Side-chain swaps in a minibinder against a Clostridium cupin protein

A phenylalanine on a β-strand, with methionine and leucine side chains nearby, marked the binding site on the target, a cupin domain-containing protein from Clostridium. The binder, a 76-residue miniprotein, lay across this site with two helices. All complex structures were computed, and effects on binding were judged from those models rather than measured.

Target sequence: MLTSNRRAVNLDNIAAGSQVLAKNEKFKTMCFNFQEGSGLPKHTHDGSASIFIVEGAVDMEFVGEGGLVLRRGDFLTFDARKEHNIIAKETSKVIITISQ

Starting binder sequence: NKGLTAAERKKRAIKRLVRRKGKKVQKVAVLYMKDDKQEKKYNRVYKRTMKKLKRAIKRVLASPNGDEEDDDEDDQ

Predicted complex (target, then binder):
Amino acid sequence: MLTSNRRAVNLDNIAAGSQVLAKNEKFKTMCFNFQEGSGLPKHTHDGSASIFIVEGAVDMEFVGEGGLVLRRGDFLTFDARKEHNIIAKETSKVIITISQ
Amino acid sequence: NKGLTAAERKKRAIKRLVRRKGKKVQKVAVLYMKDDKQEKKYNRVYKRTMKKLKRAIKRVLASPNGDEEDDDEDDQ
């Protein structure tokens, strides 16, 4: 069966601070546009997550494990149940997926 | 102010503004991470906060002494 509902989203067309790109009972994928200093504060989320840096750079800190810097092209998977943050070092665009 | 040039004071003021406005956006991000129905609220606060940041930076850059002006009436 051929599906006619496949739709690509061009991330350059996302100007809002964030947009949910896909969601179902198993995962949610979001695009965020961050200006320097904005981002996601320290938090936890059930399940696993991934982050992909489309443009720019962010600092992530995992409480008790230190931090790292992610730059354009970097992709990281992590256990979202460990407390973490994501803070933009410059104007950035990122894709975050949270899965159960 | 002590011994800093106007350019150095402007850089410090802008850094403080960026940090303060960034934290304001972070506060609403918590709600959105837990409830994607908050997407419109998050985007409204993000847009308004970034607009205010841009204006505040322009004001600092236009100031003779690099003074940080208080356009920081709290957002609702």
């Amino acid at each position: 069966m051929l599906t006619s509902n496949r739709r690509a989203v061009n991330l350059d067309n996302i100007a809002a601070g964030s947009q949910v790109l896909a969601k179902n009972e198993k995962f949610k994928t979001m695009c965020f546009n961050f200006q320097e200093g904005s981002g996601l504060p320290k938090h936890t989320h059930d399940g696993s997550a991934s982050i992909f840096i489309v443009e720019g750079a962010v600092d992530m800190e995992f409480v008790g494990e230190g931090g790292l810097v992610l730059r354009r092209g970097d992709f990281l998977t992590f256990d979202a149940r460990k407390e973490h943050n994501i803070i933009a070092k410059e104007t950035s665009k990122v894709i975050i997926t949270i899965s159960q | 102010n002590k011994g800093l040039t106007a350019a150095e004071r402007k850089k410090r003021a802008i850094k403080r503004l960026v940090r303060r406005k960034g934290k304001k956006v972070q506060k609403v991000a918590v709600l959105y991470m837990k409830d994607d129905k908050q997407e419109k609220k998050y985007n409204r606060v993000y847009k308004r906060t970034m607009k205010k940041l841009k204006r505040a930076i322009k004001r600092v850059l236009a100031s003779p002494n690099g003074d940080e002006e208080d356009d920081d009436e709290d957002d609702q």

Each candidate carried one or two swaps in the binder and was compared with the best design so far.

1. The first candidate combined Y32Q and K34I in helix 1. Binder Y32 had hydrogen-bonded to target S18 and rested against V20 and F32, while binder K34 had bonded to the backbone of target T44. Predicted binding was greatly impaired, and the model could not place the binder reliably. Losing either the ring or the lysine's bond could have been responsible.

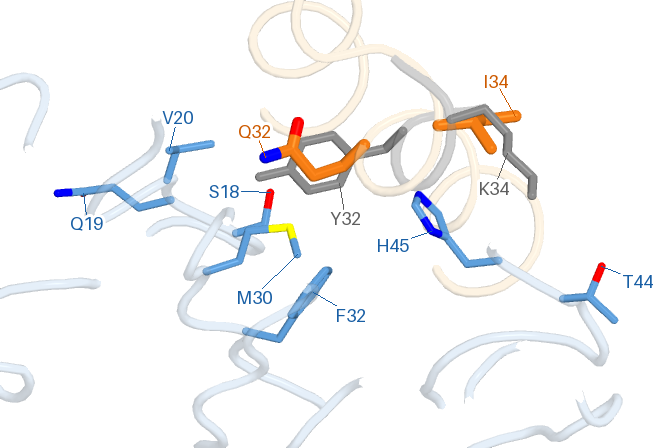
Y32Q and K34I near target S18, V20, F32 and T44, with old side chains gray, new ones orange and target residues blue. Dashes in these pictures mark polar contacts in a single prediction; some don't hold up in repeat predictions, and the text doesn't count them.

2. M33R was paired with Y46E. Binder M33 had nestled among target M30, F32, L40 and I98; Y46, in helix 2, had lain against target G17 and bonded to the backbone of N33 and Q35. The pair was predicted to hurt binding severely, leaving no dependable complex. Burying a charge in a greasy patch is usually costly, but the two effects could not be separated.

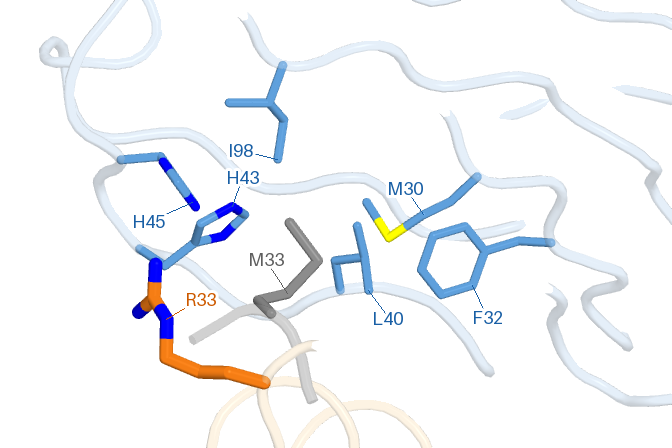
M33R, laid onto the earlier design's pose, near target M30, F32, L40 and I98.

3. Next came A29F with Y42H. Binder A29 had only grazed target G39 and L40, and Y42 had covered target G17, S18 and F32. Together the swaps strongly disfavored modelled binding, and the binder's position became uncertain. Phenylalanine may have crowded a tight space, or histidine may have covered the strand poorly.

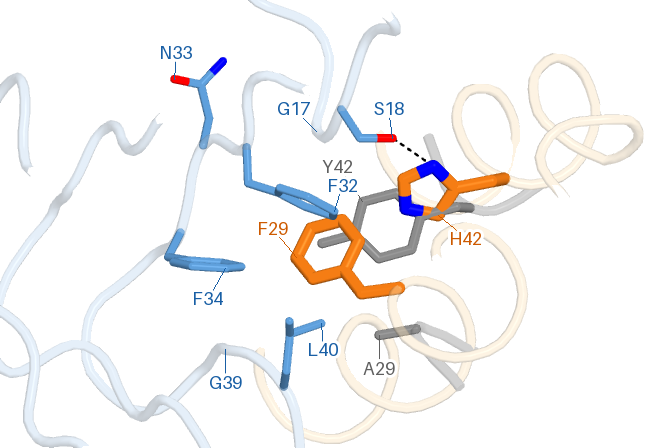
A29F and Y42H near target G17, S18, F32, G39 and L40.

4. G3N changed a loop residue near the binder's N-terminus that had no lasting contact with the target. The result was predicted parity, and the starting design was retained. Asparagine also stayed clear of the target. The bond from binder K34 to target T44 disappeared without evident cost.

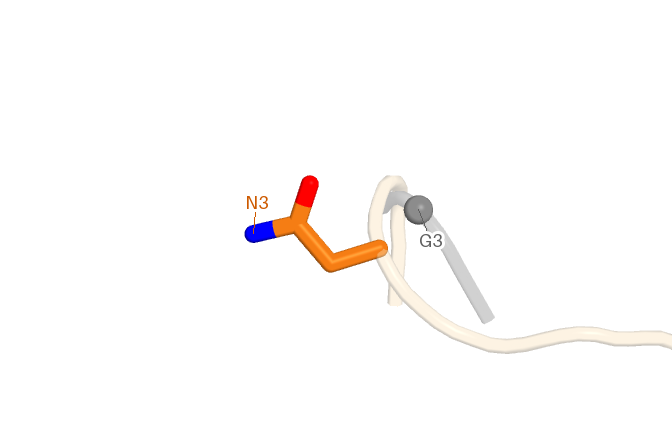
G3N, with no target residue close enough to be drawn.

5. V18L altered a helix 1 residue that had leaned on target E36. Under this swap, predicted binding was better, and the candidate became the best design so far. Leucine touched the same glutamate, perhaps fitting its aliphatic stem more closely, though the contacts alone did not explain the gain.

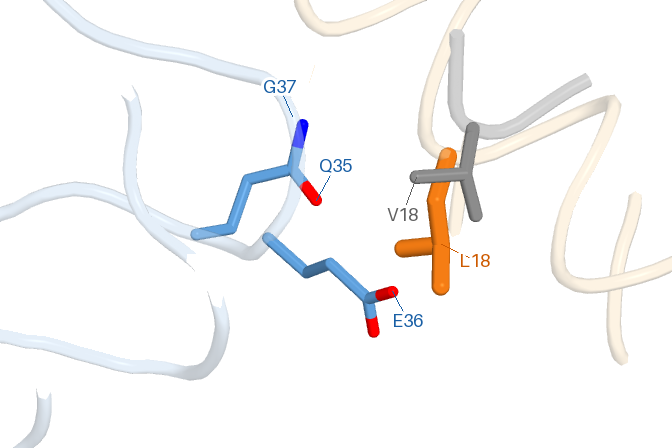
V18L near target Q35, E36 and G37.

6. Y46F removed the hydroxyl from the binder tyrosine that lay against target G17 and bonded to the backbone of N33. Binding-wise, the modelled variant was badly impaired. The binder adopted another pose, with F46 against target Q19. The hydroxyl probably helped fix helix 2 in place, which a bare ring could not do.

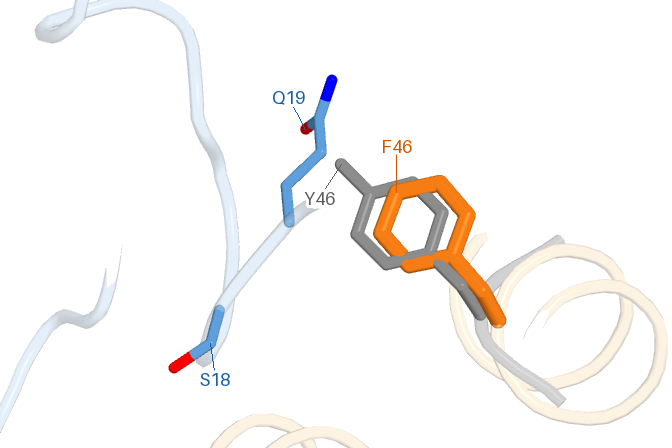
Y46F near target S18 and Q19, with the old binder laid onto the new pose.

7. E39D shortened a helix 2 side chain that had hydrogen-bonded to the backbone of target V20. The swap was computed to hurt binding. Aspartate made no stable contact, and the bonds from binder Y32 to target S18 and from binder Y46 to target N33 also went. It was probably too short to reach the strand.

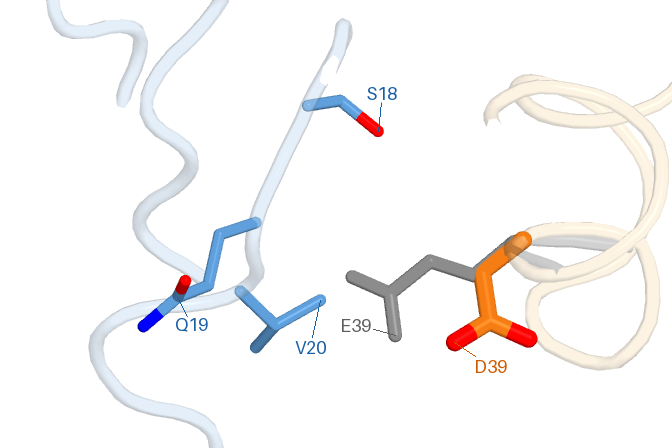
E39D near target S18, Q19 and V20.

8. E39K reversed the charge of that same glutamate, the partner of target V20. It heavily disfavored predicted binding. Lysine found no partner, and binder Y32 moved from target F32 toward V20 and M30. Taken with E39D, this suggested that the position needed both length and a hydrogen-bond acceptor.

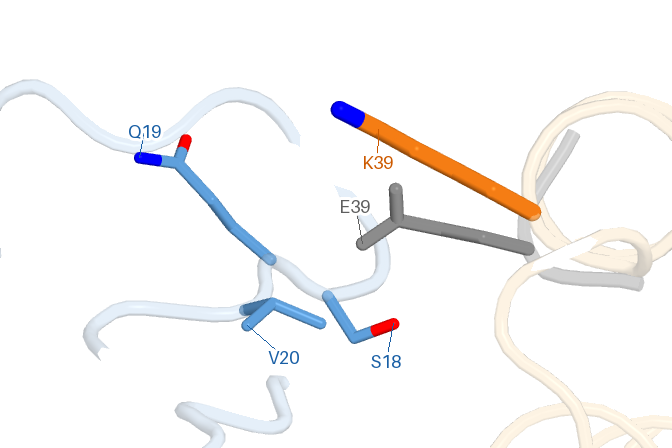
E39K near target S18, Q19 and V20.

9. Y46M put a flexible chain in place of the tyrosine that met target G17 and N33. The result was a large predicted loss. Methionine settled against target S18, the pose shifted, and helix 1 lost contacts with target E36, G37 and S38. Like phenylalanine, it lacked the hydroxyl, so hydrophobic bulk alone seemed insufficient.

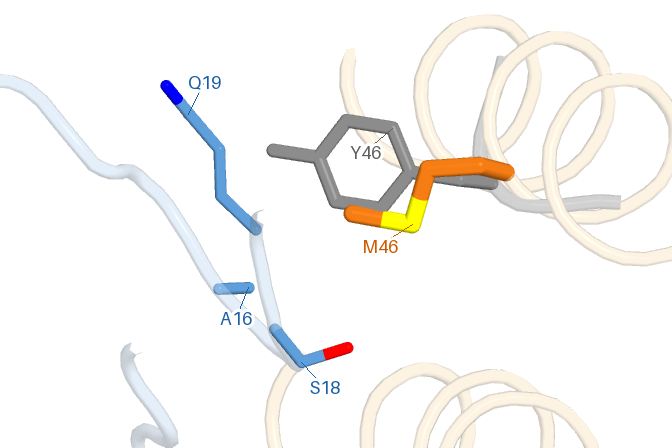
Y46M near target A16, S18 and Q19, with the old binder laid onto the new pose.

10. L18V and Y32Q were tried together. Binder L18 had touched target E36, and Y32 had bonded to target S18 and rested on F32. Computed binding was far worse, with no trustworthy placement. Because L18V restored the original valine, this candidate differed from the start only by Y32Q, which implicated the missing aromatic side chain.

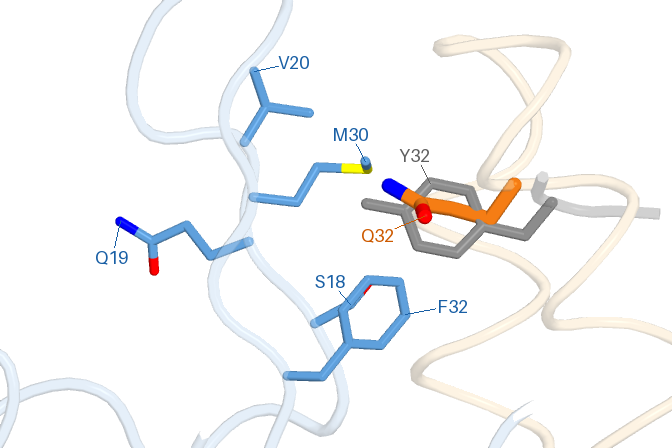
Y32Q near target S18, V20, M30 and F32.

11. L53P replaced a helix 2 leucine that had lain against target Q35. Predicted binding was impaired. Proline no longer held that contact, and binder V25 and Q26 lost contacts along target G37 to G39. Proline lacks a backbone NH, so it may have distorted the helix and disturbed the binder's seating.

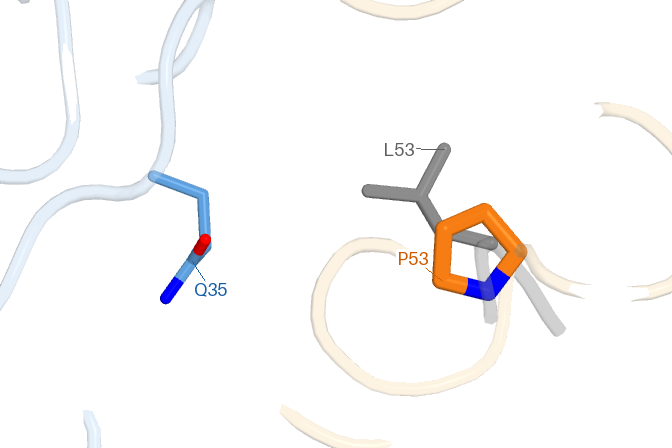
L53P near target Q35.

12. V30I was combined with L53Q. Binder V30, in helix 1, had touched target P41, and L53 had touched target Q35. The pair was predicted to help binding, and both swaps were carried forward alongside V18L. Isoleucine reached target L40 and H43 as well as P41, while glutamine stayed on Q35 and bonded to the backbone of E36. Binder R19 gained a salt bridge to target E36, and binder K23 a backbone bond to target G37, although binder E39 lost its bond to V20. Fuller packing, the new polar contacts or both could explain the gain.

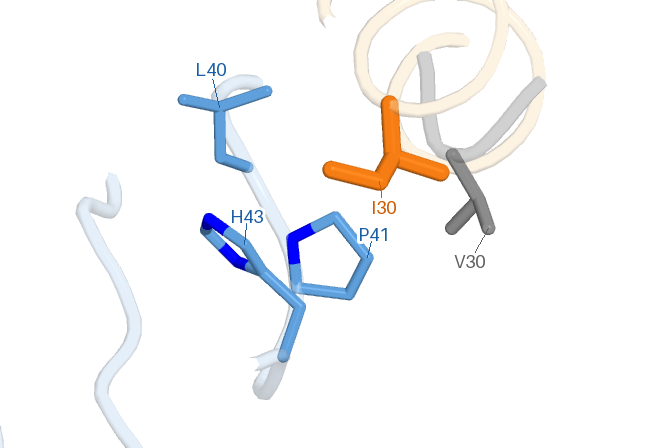
V30I near target L40, P41 and H43.

13. K23Q changed the helix 1 lysine whose backbone bonded to the backbone of target G37. The swap disfavored modelled binding. That bond vanished, along with the salt bridge from binder R19 to target E36. Glutamine offers the same backbone, so the effect was presumably indirect.

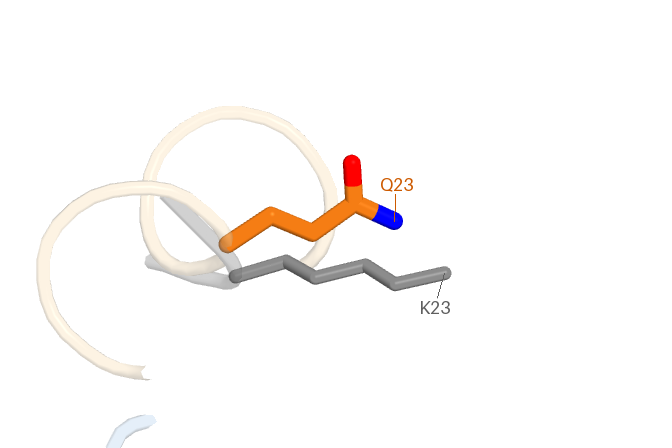
K23Q, with the old binder laid onto the new pose and no target residue close enough to be drawn.

14. R19H came with Y32T. Binder R19 had formed the salt bridge to target E36, and Y32 had spread over target S18, V20, M30 and F32. The result was a predicted loss. Histidine kept a hydrogen bond to E36, while threonine made only a backbone bond to target K28. Either the lost charge pairing or the lost ring might have been to blame.

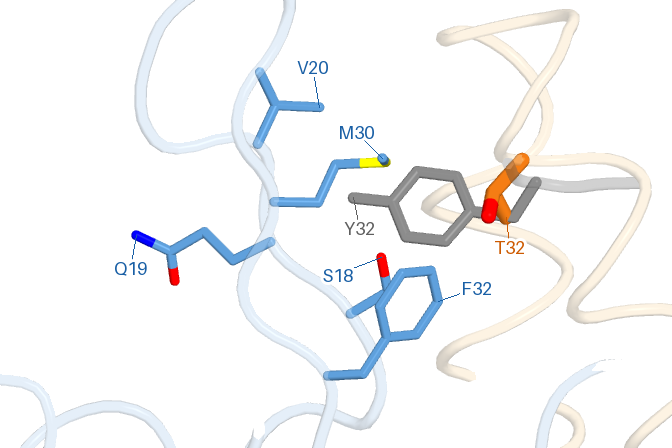
Y32T near target S18, V20, M30 and F32.

15. Y32Q was paired with Q53L. Binder Y32 had covered target S18, V20, M30 and F32, and Q53 had bonded to the backbone of target E36. Under these swaps, expected binding was much worse. Q32 bonded to S18 but gave up the packing, and L53 only touched Q35. This fitted a need for the ring at position 32, though the reversal at 53 may have contributed.

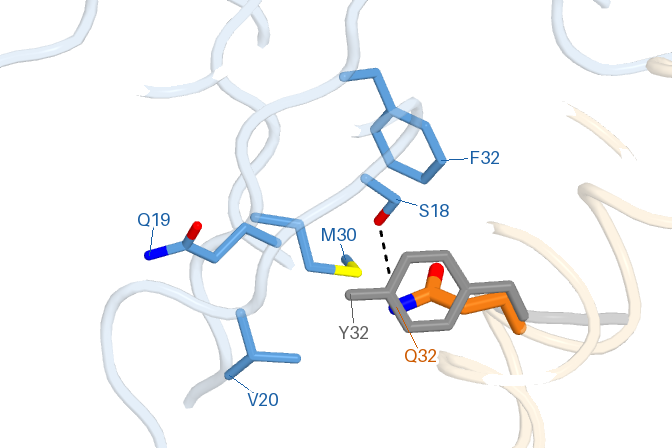
Y32Q near target S18, V20, M30 and F32.

16. K23Y placed an aromatic side chain on the binder residue whose backbone met target G37. Binding-wise, the model was severely impaired. Tyrosine made no lasting contact, and the bridge from binder R19 to target E36 broke, as did the packing of binder I30 on target L40. Helix 1 seemed to have seated differently.

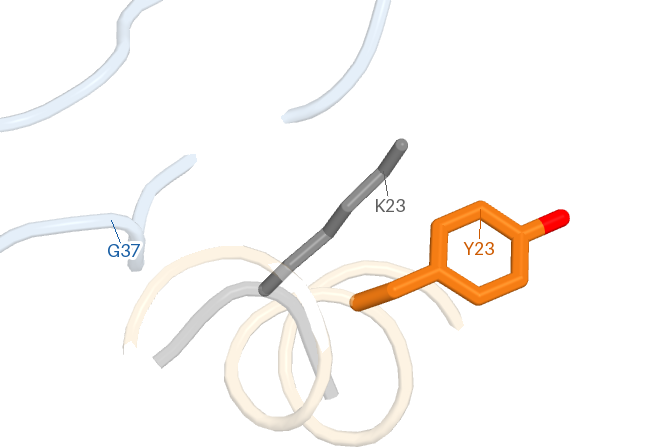
K23Y near target G37.

17. K23R kept the positive charge at this same partner of target G37. It was predicted to hurt binding. The backbone bond and the neighboring salt bridge were again lost. Charge alone evidently did not substitute for lysine, and the contacts did not reveal why.

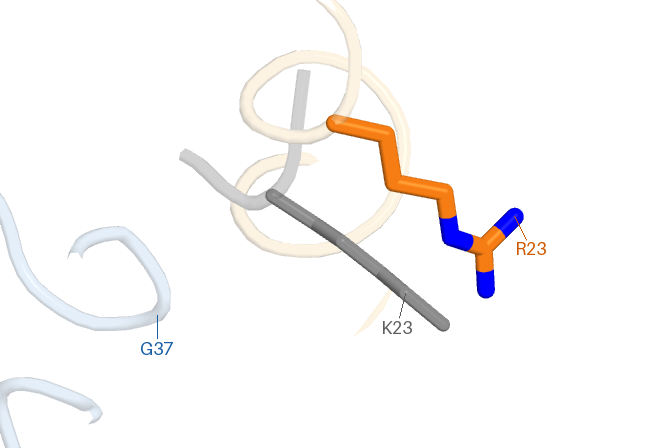
K23R near target G37.

The best design overall was candidate 12, carrying V18L, V30I and L53Q. Its interface was confidently modelled, and it was predicted to bind better than the start.

Final binder sequence: NKGLTAAERKKRAIKRLLRRKGKKVQKVAILYMKDDKQEKKYNRVYKRTMKKQKRAIKRVLASPNGDEEDDDEDDQ

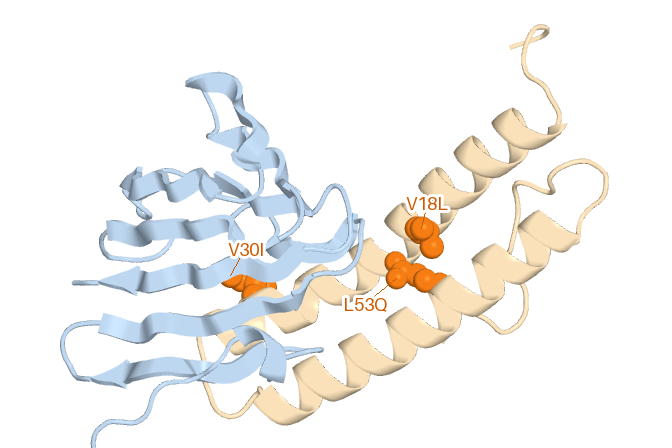
The final complex, with the target pale blue, the binder pale orange and side chains that differ from the start as orange spheres.

For this target, the predictions favored a hydrophobic center around target M30, F32 and L40, covered by binder Y32, M33 and Y42, although the last two were changed only in pairs. They favored tyrosine, hydroxyl included, at binder position 46 beside target N33, and glutamate over aspartate or lysine at 39. Along target Q35 to H43, the preferred binder had leucine at 18, arginine at 19, lysine at 23, and isoleucine at 30 together with glutamine at 53. The models argued against small or polar replacements for Y32, a charge at 33, hydroxyl-free side chains at 46, proline at 53, and glutamine, tyrosine or arginine at 23.